# Fitting a nanobody to a secretion sorting domain

The surface this nanobody covers is a patch of strands and loops on a secretion system C-terminal sorting domain-containing protein from the Bacteroidota/Chlorobiota group. It presents arginines, aromatic rings and a loop with exposed backbone.

Target sequence: MTAEIAMEEAYRLRAYPNPVQQRATVELAVKERQEGQGRLYDVLGRRVATLHSGPLPAQELRRLRLDASATGLVSGTYFLRVTGEDFVATEQMTVVR

Starting nanobody: QVQLQESGGGLVQAGGSLRLSCAASGSITKIAQAGWYRQAPGKQRELLASIFSDGVKRYADSVKDRFTISRDNAKNTVYLQINSLKPEDTAVYYCNSEGLPPGGRIGDYWGQGTQVTVSS

Every structure and outcome here is a computer prediction, and none has been measured. Numbering runs sequentially along each chain and follows no antibody scheme. All mutations are in the binder, and each variant is compared with the working design, the best so far.

## CDR1, CDR2 and the target's arginines

Does A32H help or harm binding? Neither, by prediction, so the working design keeps alanine. In CDR1, A32 only grazes the target's Q37 and T83. Histidine rests against T83 and hydrogen-bonds to it, but this closer contact brings no evident benefit.

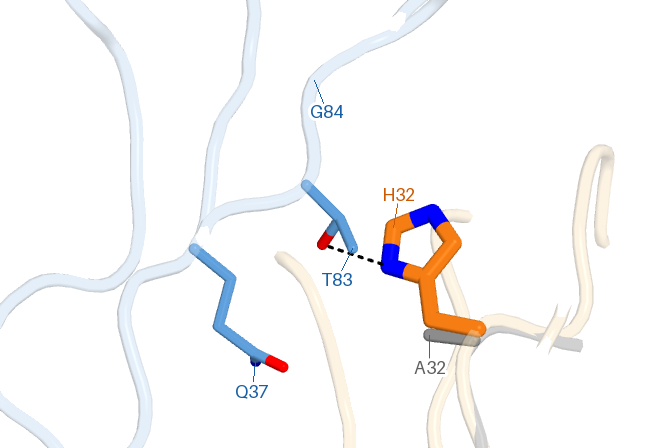
A32H is shown with the old side chain in gray, the new one in orange, and target Q37, T83 and G84 in blue. Throughout, dashed lines are the polar contacts of just the one model drawn; the text goes by what most predictions agree on, which may be fewer bonds.

What does D54Y do to binding? Predicted binding becomes far weaker. D54, in CDR2, forms a salt bridge with the target's R81 and lies against V88. With tyrosine, the binder cannot be placed reliably, perhaps because the charge is gone or the ring is too bulky.

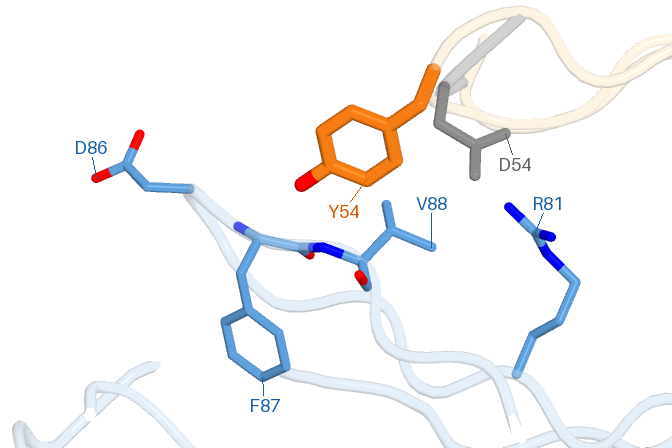
D54Y is laid onto the earlier pose, beside target R81, D86, F87 and V88.

Suppose Y59N+E98M is introduced: what happens? Binding would probably weaken sharply. Y59 in CDR2 merely brushes the target's L44, whereas E98 in CDR3 forms salt bridges with target R39 and R47 and a hydrogen bond to Y41. No dependable complex emerges. Losing the glutamate is the likelier cause, though neither mutation is tested alone.

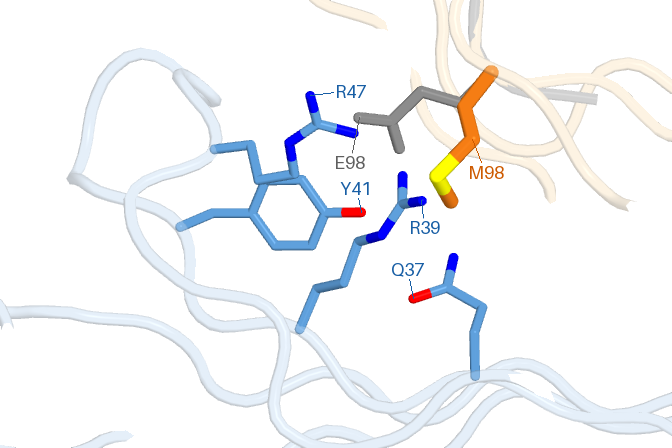
E98M is laid onto the earlier pose, among target Q37, R39, Y41 and R47.

Could you say whether F52N+Y59T improves affinity? No, predicted affinity drops steeply, and the binding position becomes uncertain. In CDR2, F52 nestles against the target's Y41, G45 and R81, while Y59 hardly reaches L44. A small, polar asparagine probably cannot replace the F52 ring, but the paired mutation leaves the blame unsettled.

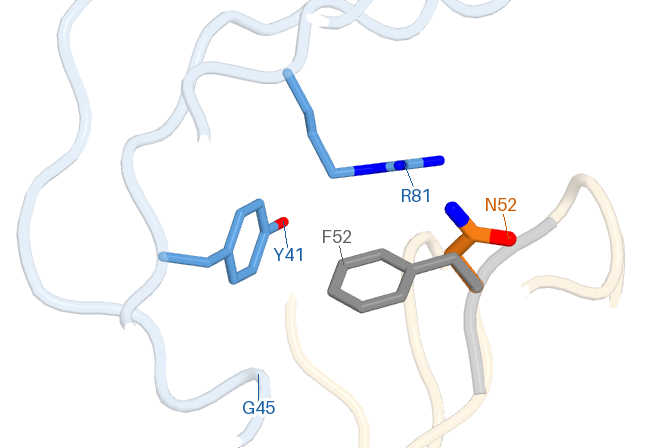
F52N is laid onto the earlier pose, facing target Y41, G45 and R81.

Does F52L retain, exceed or fall short of the working design's binding? It is predicted to fall far short, with no trustworthy placement. Leucine is still hydrophobic, so greasiness alone seems insufficient against the target's Y41, G45 and R81.

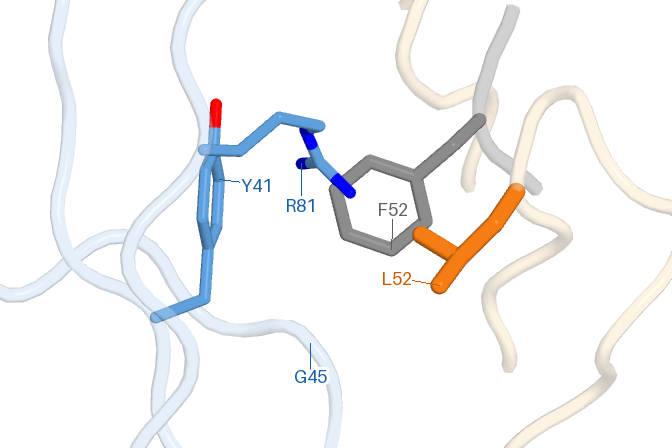
F52L appears with target Y41, G45 and R81.

Does the F52I variant hold onto the target as well as before? No, its modelled hold is much poorer, and its position is unresolved. Branched isoleucine presumably cannot match the flat face that phenylalanine offers the target's Y41 ring and R81 side chain.

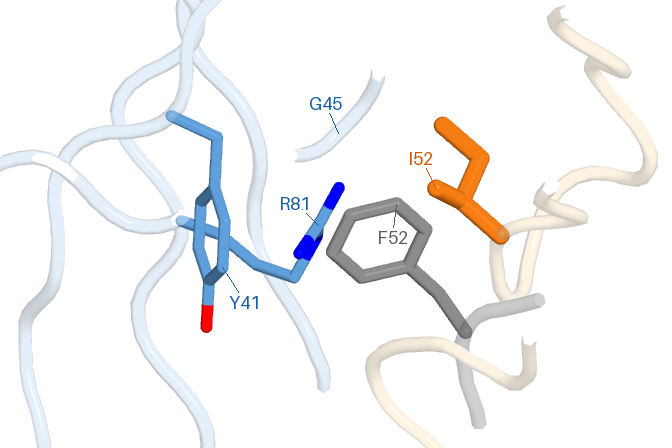
F52I appears beside target Y41, G45 and R81.

Is D54Q a help or a harm? It harms predicted binding greatly, leaving no convincing docked arrangement. Glutamine can hydrogen-bond but, like tyrosine, is neutral. Both results suggest that the binder needs the salt bridge to the target's R81.

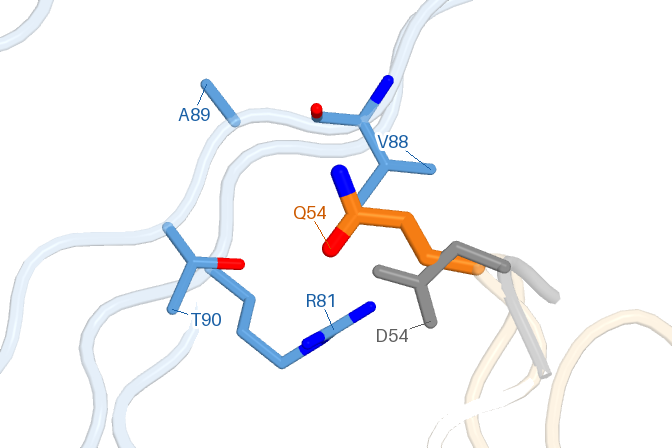
D54Q is laid onto the earlier pose, near target R81, V88, A89 and T90.

## CDR3 and the target's L44 loop

What consequence does L100K have for binding? Essentially none is predicted, and leucine stays. L100, in CDR3, skims the target's G84, and lysine finds no lasting partner. The binder's D108 gains a salt bridge with target R39, to no net advantage.

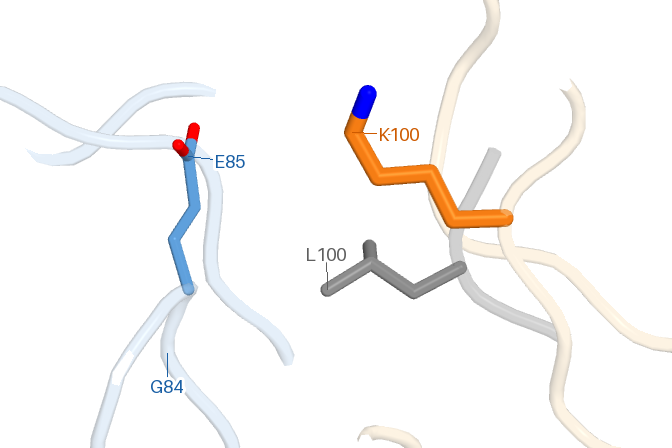
L100K appears near target G84 and E85.

What would happen with S50A? Binding would probably weaken. S50, in CDR2, hydrogen-bonds to the backbone of the target's L44, and the alanine variant has no reliable fit. The two side chains differ only by a hydroxyl, which points to that bond as the loss.

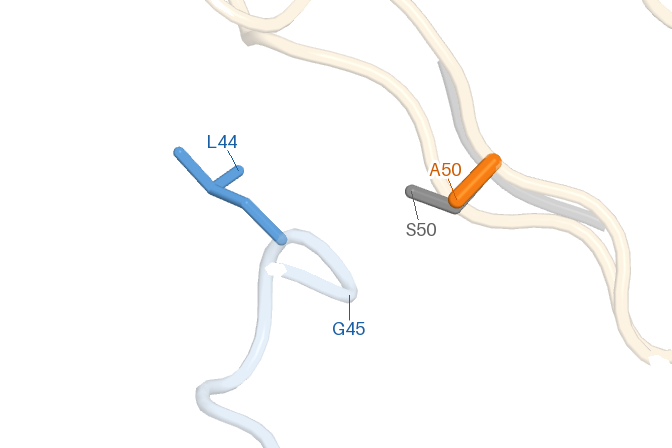
S50A appears beside target L44 and G45.

Would you expect R105Y to improve affinity? Yes, computed affinity improves, and the mutation enters the working design. Neither residue at this CDR3 position touches the target consistently. Elsewhere, the binder's S50, L100 and P101 settle against target G45, T83 and E35, respectively. The effect may be indirect, through loop shape or less positive charge near an arginine-rich surface.

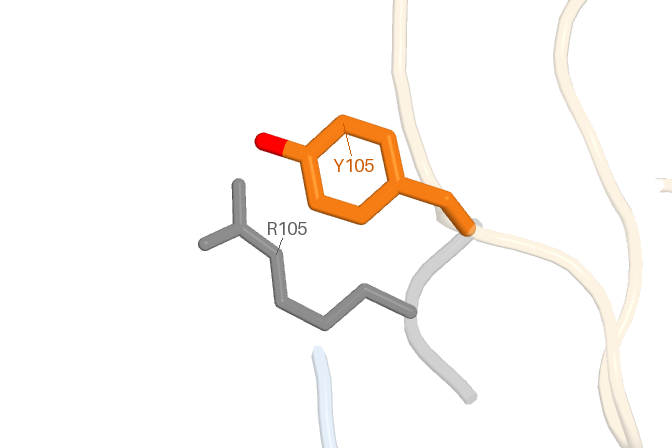
R105Y is shown with no target residue close enough to draw.

Does D54W+R58V match, beat or trail the working design? Its predicted binding trails far behind, with no credible pose. These CDR2 mutations remove both the aspartate paired with the target's R81 and the long arginine lying along target V43 and L44. The result fits the earlier D54 losses, although valine may contribute.

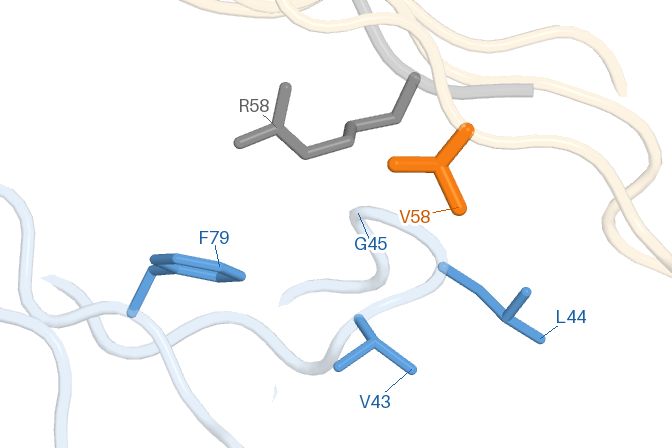
R58V appears with target V43, L44, G45 and F79.

## Around the target's Y41 and R81

Does Q33R+P102R still hold the target as well? Yes, and better in the prediction, so both mutations carry forward. In CDR1, R33 does what glutamine does, leaning on the target's Y41 and hydrogen-bonding to the G45 backbone. Position 102 in CDR3 has no stable contact before or after. The binder's S50 gains a hydrogen bond to the target's G45 backbone, but neither mutation can be credited separately.

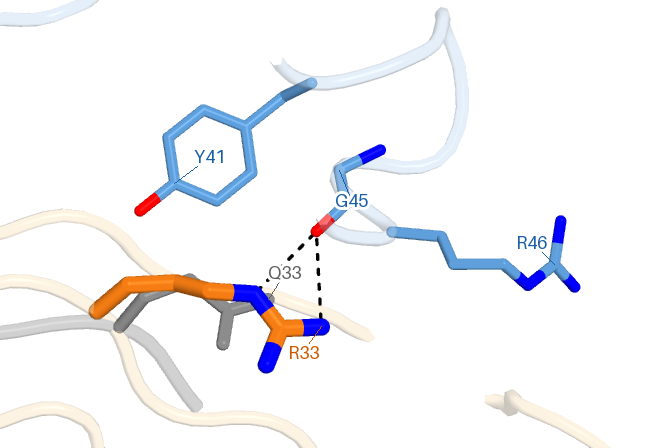
Q33R appears beside target Y41, G45 and R46.

Plainly, does A32D help or harm? It helps predicted binding and joins the working design. Alanine, by now resting on the target's T83, gives way to an aspartate that forms a salt bridge with R81. The binder's S53 also hydrogen-bonds to R81, and its E98 and P101 meet target R47 and Q37, though the S50 bond to target G45 is lost. Negative charge plausibly supplies what histidine at this position does not.

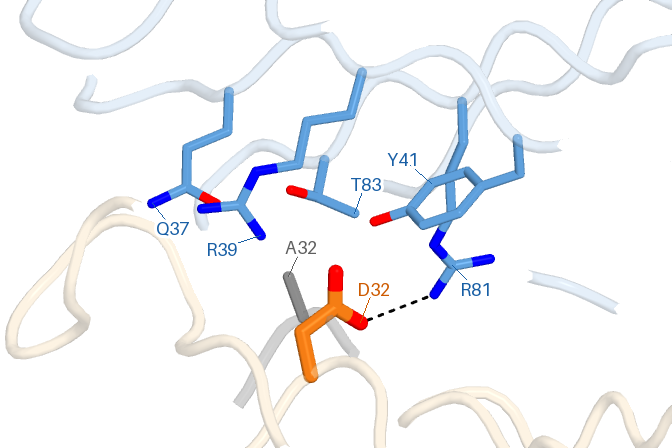
A32D appears among target Q37, R39, Y41, R81 and T83.

How does F52Y+R102K affect binding? Modelled binding becomes much weaker. Tyrosine keeps contact with the target's Y41 and R81 but loses G45. R102, which now forms a salt bridge with target E85, becomes a lysine that scarcely reaches it. The added hydroxyl, the lost bridge or both could be responsible.

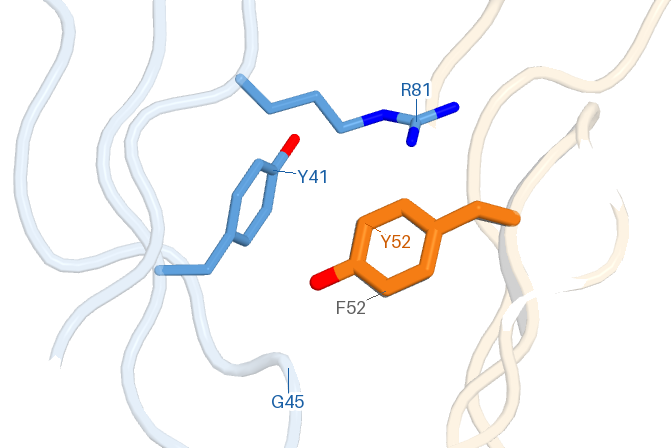
F52Y appears against target Y41, G45 and R81.

## CDR3 along the strands

Suppose the binder carries P101L: what follows? Binding would likely weaken. Proline lies against the target's E35, G36, Q37 and T83, whereas leucine makes no persistent contact. The binder's S53 also loses its bond to target R81, while D32 gains one to T83. Proline's compact, rigid ring may hold CDR3 against the strands.

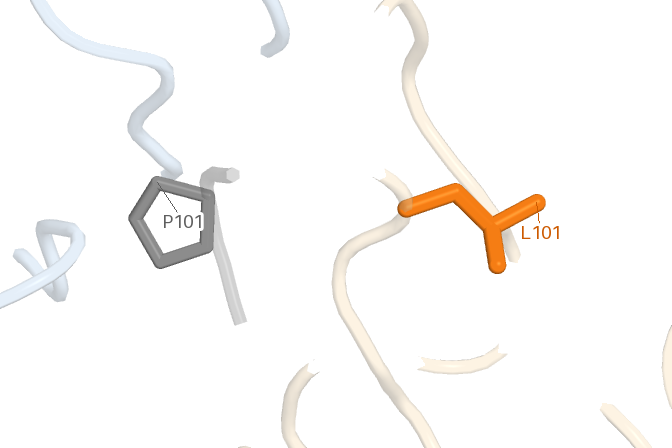
P101L is shown with the old binder laid onto the new pose and no target residue near enough to draw.

Can you tell whether I106L improves affinity? No, predicted affinity is steady, and isoleucine stays. I106 sits against the target's S53, which leucine only brushes, while the binder's R33 gains contact with target G45. The exact shape at 106 seems to matter little between these similar side chains.

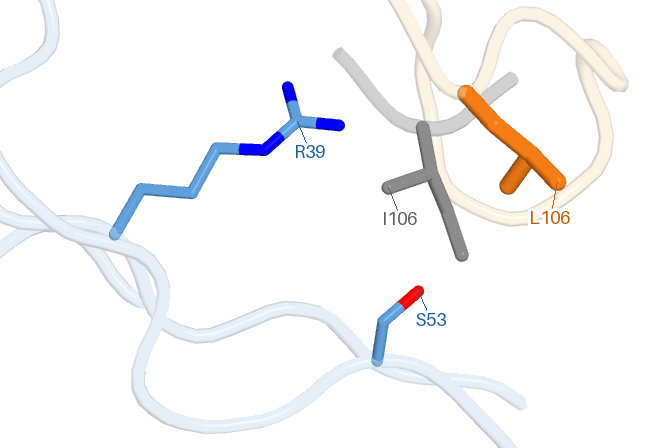
I106L appears near target R39 and S53.

## Beside the target's G45

Does R33I keep, surpass or fall below the working design's binding? It falls far below in the prediction. Isoleucine still touches the target's Y41 but loses the hydrogen bond to the G45 backbone, which both glutamine and arginine supply. The binder's F52 and E98 also lose packing against target Y41 and R47. A long side chain with a hydrogen-bond donor appears important.

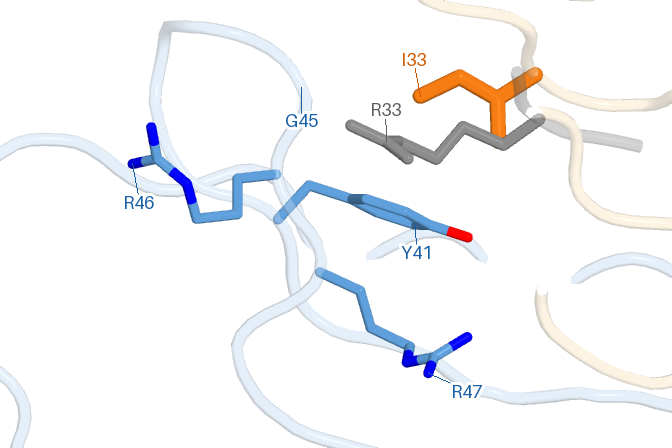
R33I appears with target Y41, G45, R46 and R47.

Does the R58Y variant grip the target as well as before? No, its computed grip is far weaker. Arginine lies against the target's L44 and F79, while tyrosine contacts V43, L44 and G45 and leaves F79. Arginine's reach, or its positive charge beside that aromatic ring, may be what is missing.

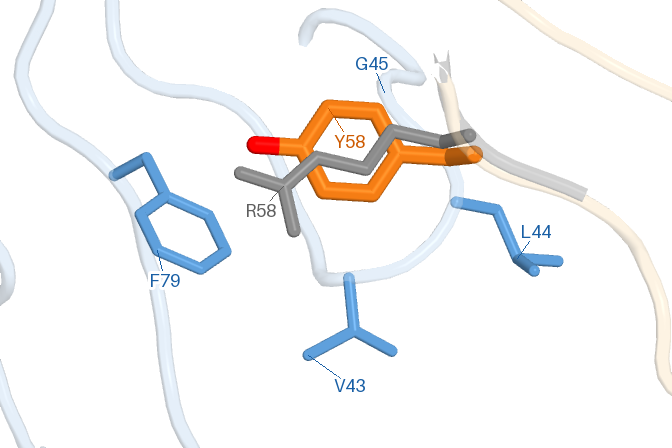
R58Y appears beside target V43, L44, G45 and F79.

## The whole interface

The best design carries A32D+Q33R+P102R+R105Y. It is predicted to bind far better than the starting nanobody, with a confidently modelled interface.

Final sequence: QVQLQESGGGLVQAGGSLRLSCAASGSITKIDRAGWYRQAPGKQRELLASIFSDGVKRYADSVKDRFTISRDNAKNTVYLQINSLKPEDTAVYYCNSEGLPRGGYIGDYWGQGTQVTVSS

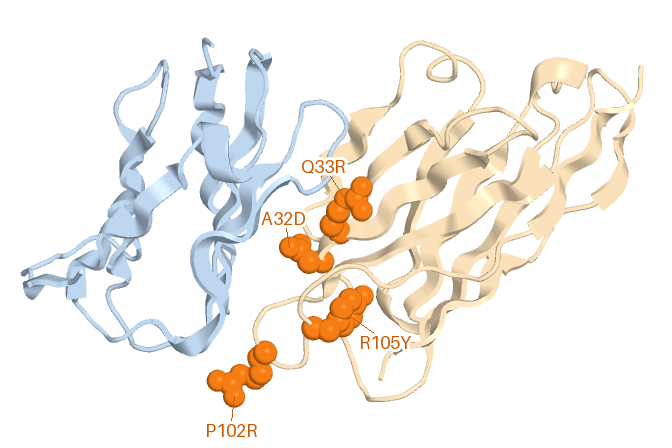
The final complex shows the target in pale blue, the binder in pale orange and the mutated side chains as orange spheres.

The predictions favor acidic binder residues facing the target's arginines: D32 and D54 at R81, E98 at R39 and R47, and D108 at R47. The evidence is most direct for 32 and 54. They also favor phenylalanine at binder position 52, a long hydrogen-bond donor at 33 and serine at 50, together engaging the target's Y41 and the adjoining loop backbone. The binder's R58 reaches target F79, and its P101 fits the strands. Tyrosine is preferred to arginine at 105, although its final bond to target R39 uses only backbone. R102 pairs with target E85, but its own contribution is unresolved.

Binder positions 100 and 106 tolerate the mutations tried. The predictions argue against neutralizing D54, trading the F52 ring for an aliphatic side chain, removing the donors at 33 and 50, or putting tyrosine at 58 or leucine at 101.